# Side-chain replacements in a minibinder against a Streptomyces carrier domain

A serine at the start of a helix, flanked by histidine and leucine, marks the site on this target, a carrier domain-containing protein from Streptomyces. Hydrophobic side chains lie beside it, with a lysine and several arginines farther along the surface. All structures and binding effects described here are inferred by computation, not observed in experiments.

Target sequence: MQTDTTPGELTDRVRAIWAEVLGRSDFSDSESFFETGGHSLLASKVMARLGRAVGTRLSMQLIFDHRTVEQLAAAVQAQLAAGAAAAAPETTTA

Starting design, a minibinder of 93 residues: SGPFDDLSEGELRNLRANVREFVEQVLELPSVSDAAHMVRITPPGEEPTPAQIREAIKILEQFLDILRDLGLYDLAERLERKLNRFKEEARNQ

This is the structural model for those sequences.
Amino acid sequence: MQTDTTPGELTDRVRAIWAEVLGRSDFSDSESFFETGGHSLLASKVMARLGRAVGTRLSMQLIFDHRTVEQLAAAVQAQLAAGAAAAAPETTTA
Amino acid sequence: SGPFDDLSEGELRNLRANVREFVEQVLELPSVSDAAHMVRITPPGEEPTPAQIREAIKILEQFLDILRDLGLYDLAERLERKLNRFKEEARNQ
Repeated sequence: MQTDTTPGELTDRVRAIWAEVLGRSDFSDSESFFETGGHSLLASKVMARLGRAVGTRLSMQLIFDHRTVEQLAAAVQAQLAAGAAAAAPETTTA
Repeated sequence: SGPFDDLSEGELRNLRANVREFVEQVLELPSVSDAAHMVRITPPGEEPTPAQIREAIKILEQFLDILRDLGLYDLAERLERKLNRFKEEARNQ
């Protein structure tokens, strides 16, 4: 069983979670979470929900380091791709 | 009910880990001004205003409530003591 989330789907998911947690949706994918009303408590909720949505725990450090919707989505996508490759037991060599 | 009552069991597990990790960092801070930066109310390189300090304390009180809801009582007690010192520090400014 593999998680196959496209970049656009993950970005949409991050944006939706931010909007739910912030209680508004009038921000762009390139605005910082911490400049649109976010702070560490709200960040903890975002990362808890996003981790559940993608099937793995995501540290709050990700949103501290990747502070926009587009940056966070890219960082999470990279983590999921690395995890999926490691979990795929595919060895059918001759 | 609480702001996190709408979280699933999986979401709460993630929240527990993340909140524990963050609060442990808060407990190491030497001042309420550092707390205002850590909770991301005061931008880096700026001195917190009294209003920002009050807001940071309010955010940390919400973390205290979360710790209690999650059953992390020892950490909650430690954070409560830290908050009392931050509040005392803020009154002296």

Each variant is built on and compared with the working design, the best so far, and its replacements are carried forward only where stated. Residues belong to the binder unless marked as the target's.

## The N-terminal loop and the helical face

For D6->R with E11->G, the predicted effect is negative. Loop residue D6 forms salt bridges with target K45 and R49, while E11 in helix 1 lies against target R49 and R52. Neither new residue keeps a steady contact. Removing acids opposite a basic patch is a likely cause, though the replacements cannot be judged separately.

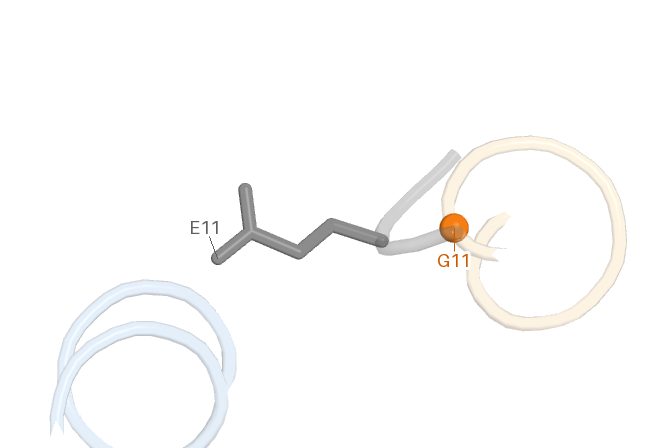
E11->G, with the old binder laid onto the new pose; close-ups show old side chains gray, new ones orange and target residues blue, though none is near enough here. Throughout, dashed lines are the polar contacts of just the one model drawn; the discussion ignores those that don't recur across predictions.

L15->Y, in helix 1, is predicted to be damaging. Tyrosine meets target S44 and A48 as leucine does, but P3 and D6 lose their bonds to target K45, and F4 leaves target L41. The larger ring may displace the neighboring loop.

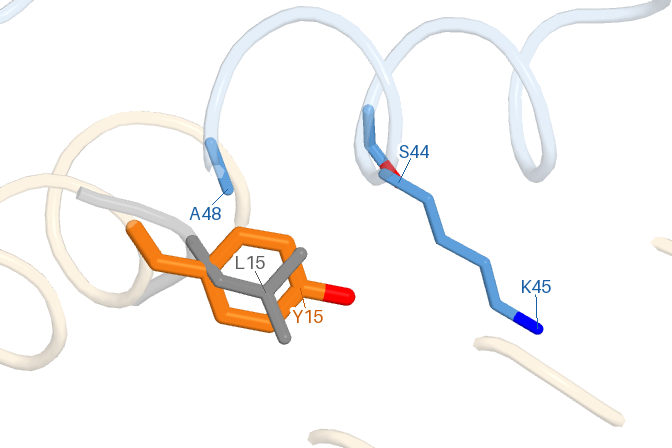
L15->Y beside target S44, K45 and A48.

Combining L7->F with F63->P has a strongly negative predicted effect. L7 rests against target K45 and R49, and F63 against target S40 and L41, but the variant cannot be placed reliably on the target. Proline may disrupt helix 3, although this pair alone cannot establish that.

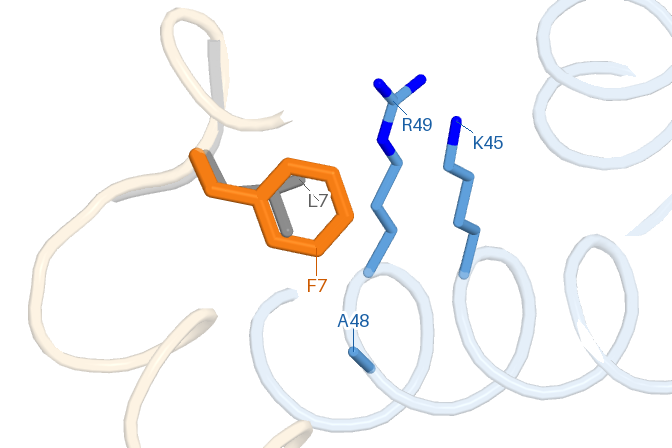
L7->F with target K45, A48 and R49.

F4->Y is predicted to be tolerated, with no clear gain. F4 touches target L41 and K45, whereas tyrosine finds no lasting partner, and L15 also loses target A48. The contacts do not explain why these losses cost so little.

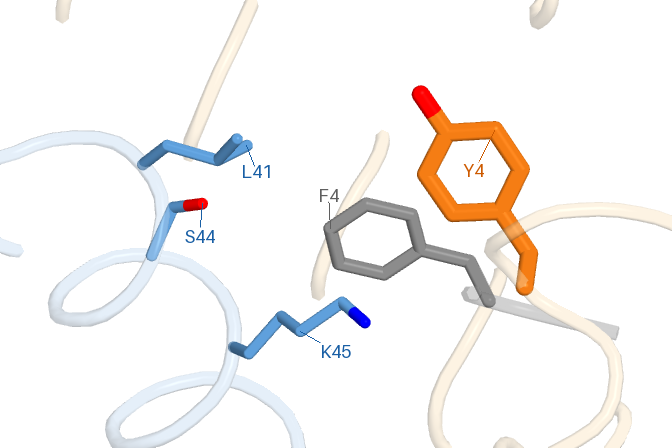
F4->Y near target L41, S44 and K45.

Together, F22->H and F63->S are predicted to be severely damaging. F22 in helix 1 covers target S40, M60 and F64, next to F63 on target S40 and L41. No dependable arrangement of the complex emerges, perhaps because too much hydrophobic surface disappears at once.

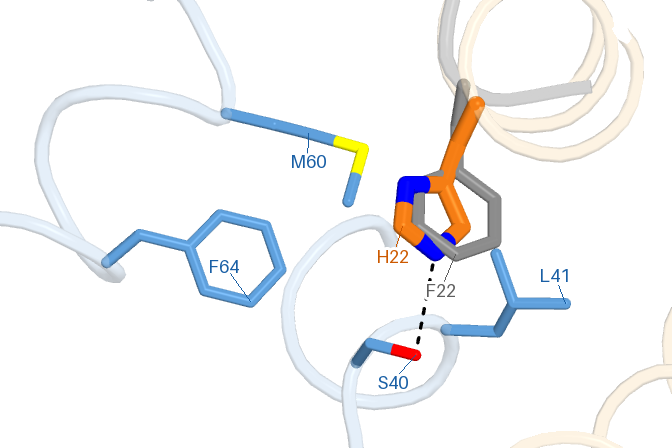
F22->H with target S40, L41, M60 and F64.

## Helix 2 and the residues facing the basic patch

E9->P with M38->K is predicted to be advantageous, and both enter the working design. Position 9 has no steady target contact before or after, and lysine in helix 2 gives up the marginal contact of M38 with target S40. Nearby, I41 gains target F34 and R67 as R40 leaves target F34 and F64. Proline may stabilize the start of helix 1, or the loop after helix 2 may settle better; neither replacement is isolated.

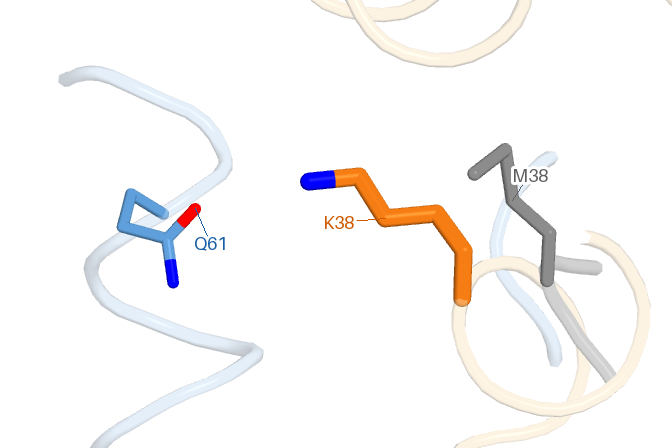
M38->K near target Q61.

The predicted effect of D6->E is negative. Glutamate keeps the salt bridge to target R49 but not to target K45, and N14 loses its hydrogen bond to the backbone of target A48. Since the charge is unchanged, side-chain reach seems to matter in this setting.

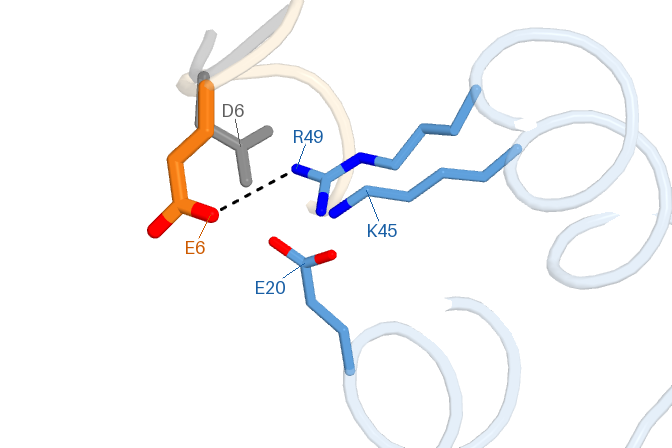
D6->E with target E20, K45 and R49.

When D6->E is paired with E11->V, the predicted effect is neutral. E6 has no steady contact, and P3 and F4 lose theirs, but valine touches target A48 in addition to target R49 and R52. This added nonpolar contact may offset the cost of E6.

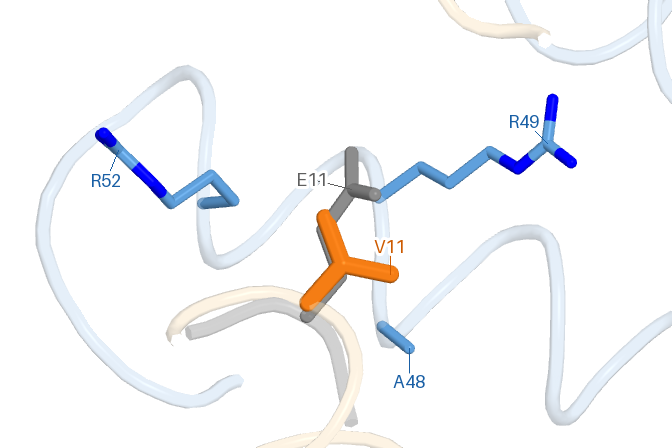
E11->V beside target A48, R49 and R52.

A17->R, in helix 1, is predicted to be damaging. Alanine sits against target R57; arginine keeps that contact but brings a like charge close, which probably causes repulsion. N14 also loses its hydrogen bond to target A48.

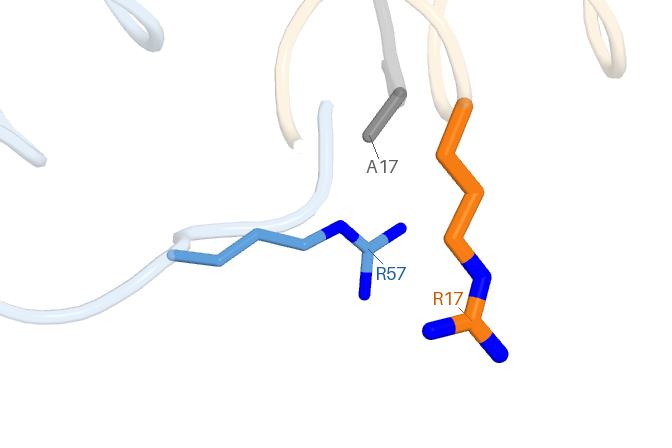
A17->R opposite target R57.

For P3->A with L15->H, the predicted effect is strongly negative. The backbone hydrogen bond from position 3 to target K45 disappears, and histidine retains target A48 but loses target S44. A more flexible loop and a polar ring in place of leucine could each contribute.

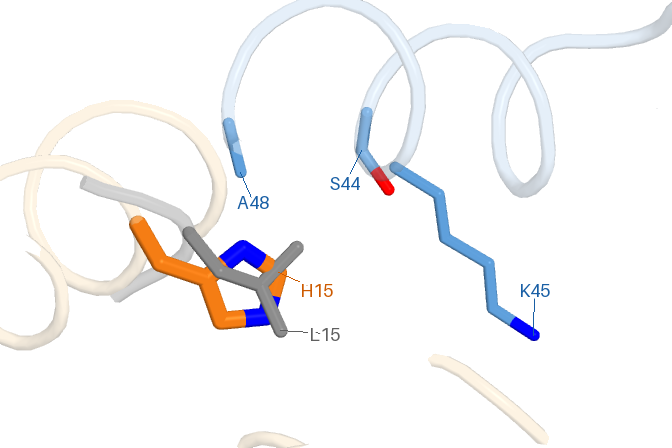
L15->H with target S44, K45 and A48.

## The hydrophobic patch and its charged borders

I41->D, in the loop after helix 2, is predicted to be tolerated. Isoleucine contacts target F34, F64 and R67. Aspartate stays against the aromatic rings and forms a salt bridge and a backbone hydrogen bond with target R67. These bonds may just balance the cost of placing a charge beside nonpolar surface.

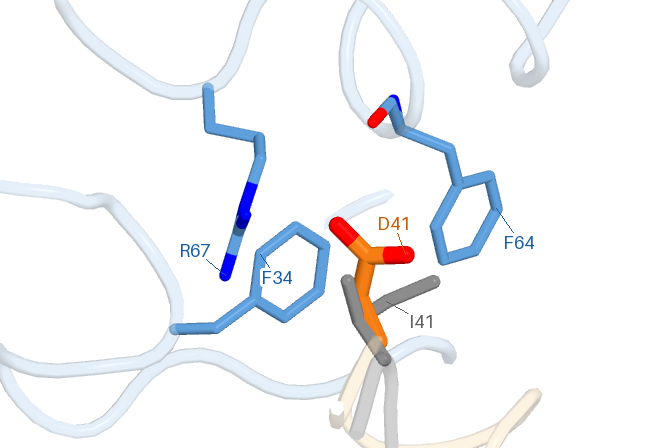
I41->D among target F34, F64 and R67.

F22->R leaves predicted binding about the same. Arginine gives up target S40 and M60, remains against target F64 and hydrogen-bonds to target Q61. Its long aliphatic stem plausibly stands in for part of the ring.

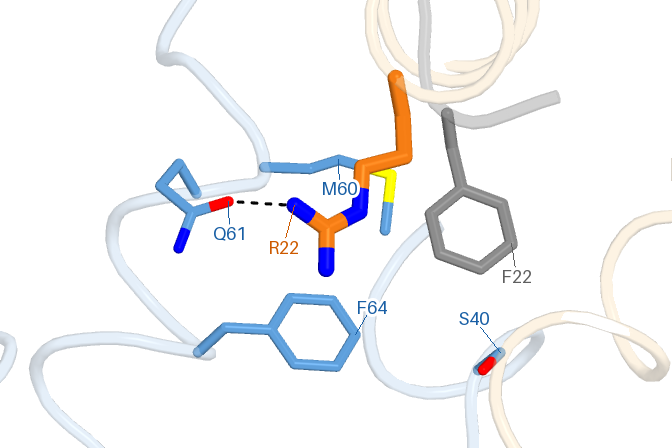
F22->R with target S40, M60, Q61 and F64.

On its own, L7->F is predicted to be tolerated. Phenylalanine preserves the contacts with target K45 and R49, although P3 loses its bond to target K45 and F4 leaves target L41. This points to F63->P as the main liability in the earlier pair, allowing that the working design has since changed.

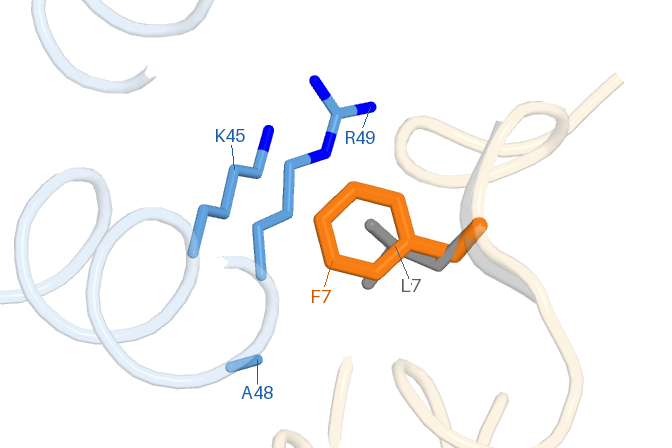
L7->F beside target K45, A48 and R49.

S8->T with F63->H has a neutral predicted effect. Either residue at position 8 only grazes target R52, and histidine takes over the contacts of F63 with target S40 and L41. A more polar ring apparently suffices here.

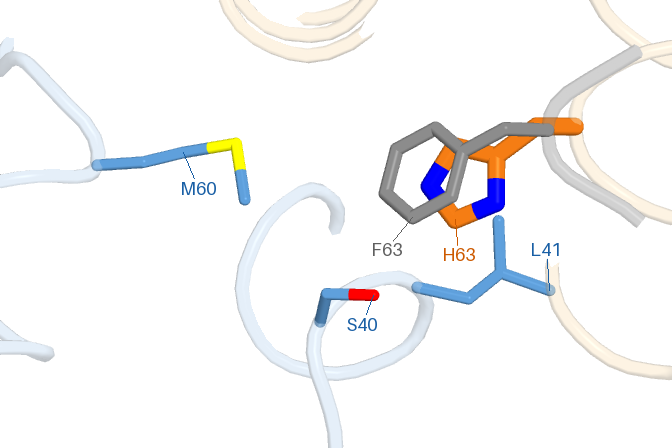
F63->H near target S40, L41 and M60.

For E21->Y, in helix 1, the predicted effect is negative. The salt bridge to target R57 is lost, and tyrosine makes no steady contact in return. N18 also loses its hydrogen bond to that arginine, suggesting that E21 helps hold it in position.

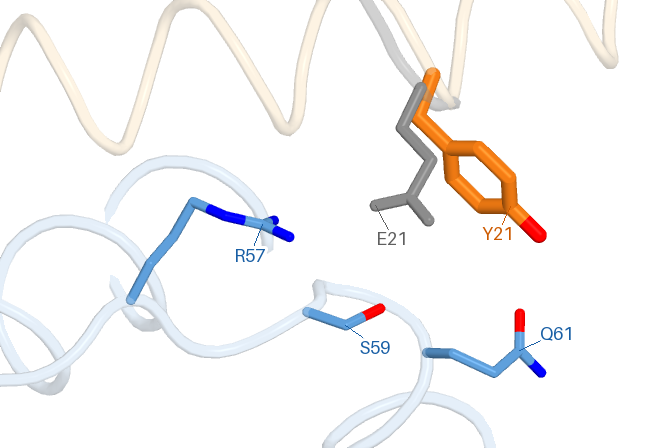
E21->Y with target R57, S59 and Q61.

## Contacts along and beside the serine-bearing helix

F4->Y, now in a working design containing P9 and K38, is predicted to be severely damaging. Tyrosine keeps target K45 but loses target L41, and I41 separates from target F34 and R67. The same replacement is tolerated in the starting design, and the contacts do not readily account for so large a difference.

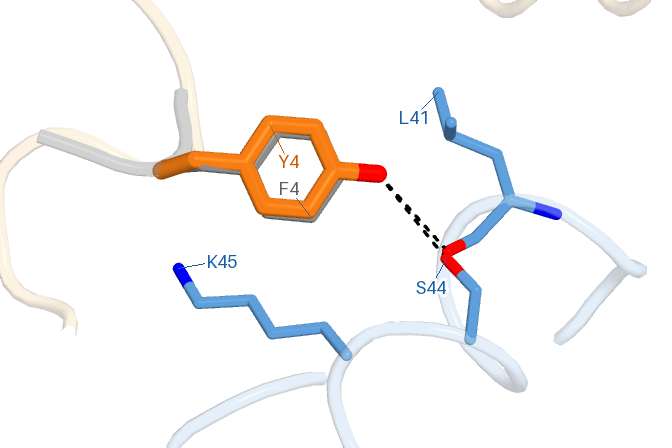
F4->Y beside target L41, S44 and K45.

The predicted effect of V39->A is positive, and it joins the working design. This helix 2 position exchanges a backbone hydrogen bond to target S40 for contact with target F64, while K38 gains a backbone hydrogen bond to target Q61. The smaller side chain may let the helix sit differently, outweighing losses that include the bond from N14 to target A48.

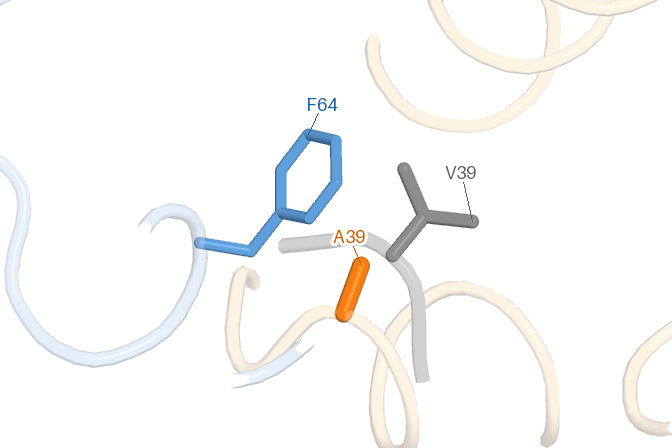
V39->A near target F64, with the old binder laid onto the new pose.

N14->D with L15->Y is predicted to be highly damaging. Aspartate retains the contacts of N14 with target A48 and R57, and tyrosine adds target A48 to leucine's partners, target S44 and K45. However, F4 leaves target L41, and D6 loses its backbone hydrogen bond to target R49. The loop disturbance resembles that with L15->Y alone, but the share due to N14->D is unknown.

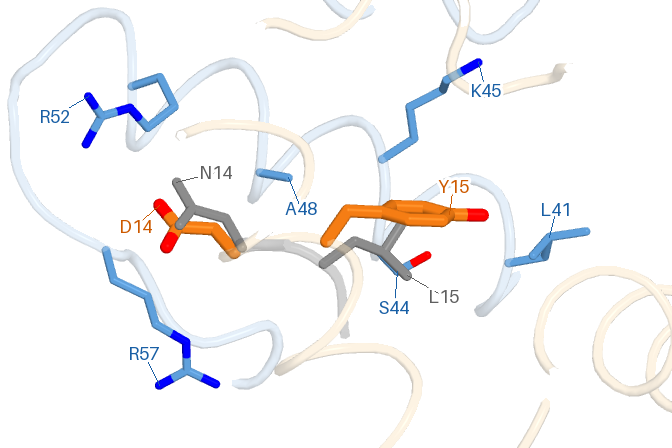
N14->D and L15->Y with target L41, S44, K45, A48, R52 and R57.

L7->I is predicted to be advantageous and is carried forward. Isoleucine stays against target K45 but releases target R49, whose salt bridge passes from D6 to E11. Branching nearer the backbone may reshape the loop in a way that favors this pairing.

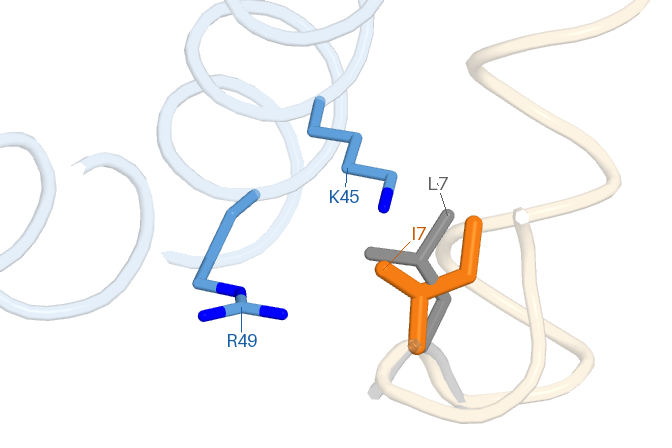
L7->I beside target K45 and R49.

## The whole interface

The best design overall carries L7->I, E9->P, M38->K and V39->A. Its predicted binding is far better than that of the start, and its interface is modelled with confidence.

Its sequence: SGPFDDISPGELRNLRANVREFVEQVLELPSVSDAAHKARITPPGEEPTPAQIREAIKILEQFLDILRDLGLYDLAERLERKLNRFKEEARNQ

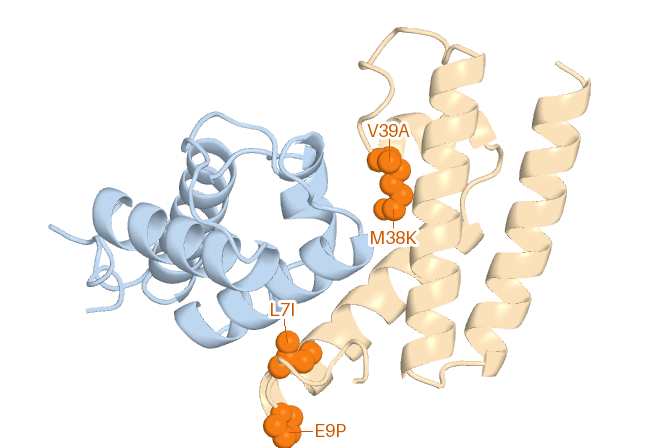
The final complex, with the target pale blue, the binder pale orange and side chains that differ from the start as orange spheres.

The predictions favor acids opposite the target's basic residues: aspartate at binder position 6 for target K45, glutamate at 11 for target R49, and glutamate at 21, supported by N18, for target R57. Position 11 also accepts valine when paired with E6. Between these charges they favor aliphatic side chains, with isoleucine at 7, leucine at 15 and alanine at 17. Phenylalanine is the safer choice at 4, against target L41.

Around target S40, M60 and F64, the favored design presents F22 and F63, with a small alanine at 39 nearby and P9 and K38 supported only as a pair. Arginine at 22, histidine at 63 and aspartate at 41 are tolerated in separate variants. The predictions argue against arginine at 17, rings at 15, tyrosine at 21, removing the acids at 6 and 11 together, making 22 and 63 polar together and, probably, proline within helix 3.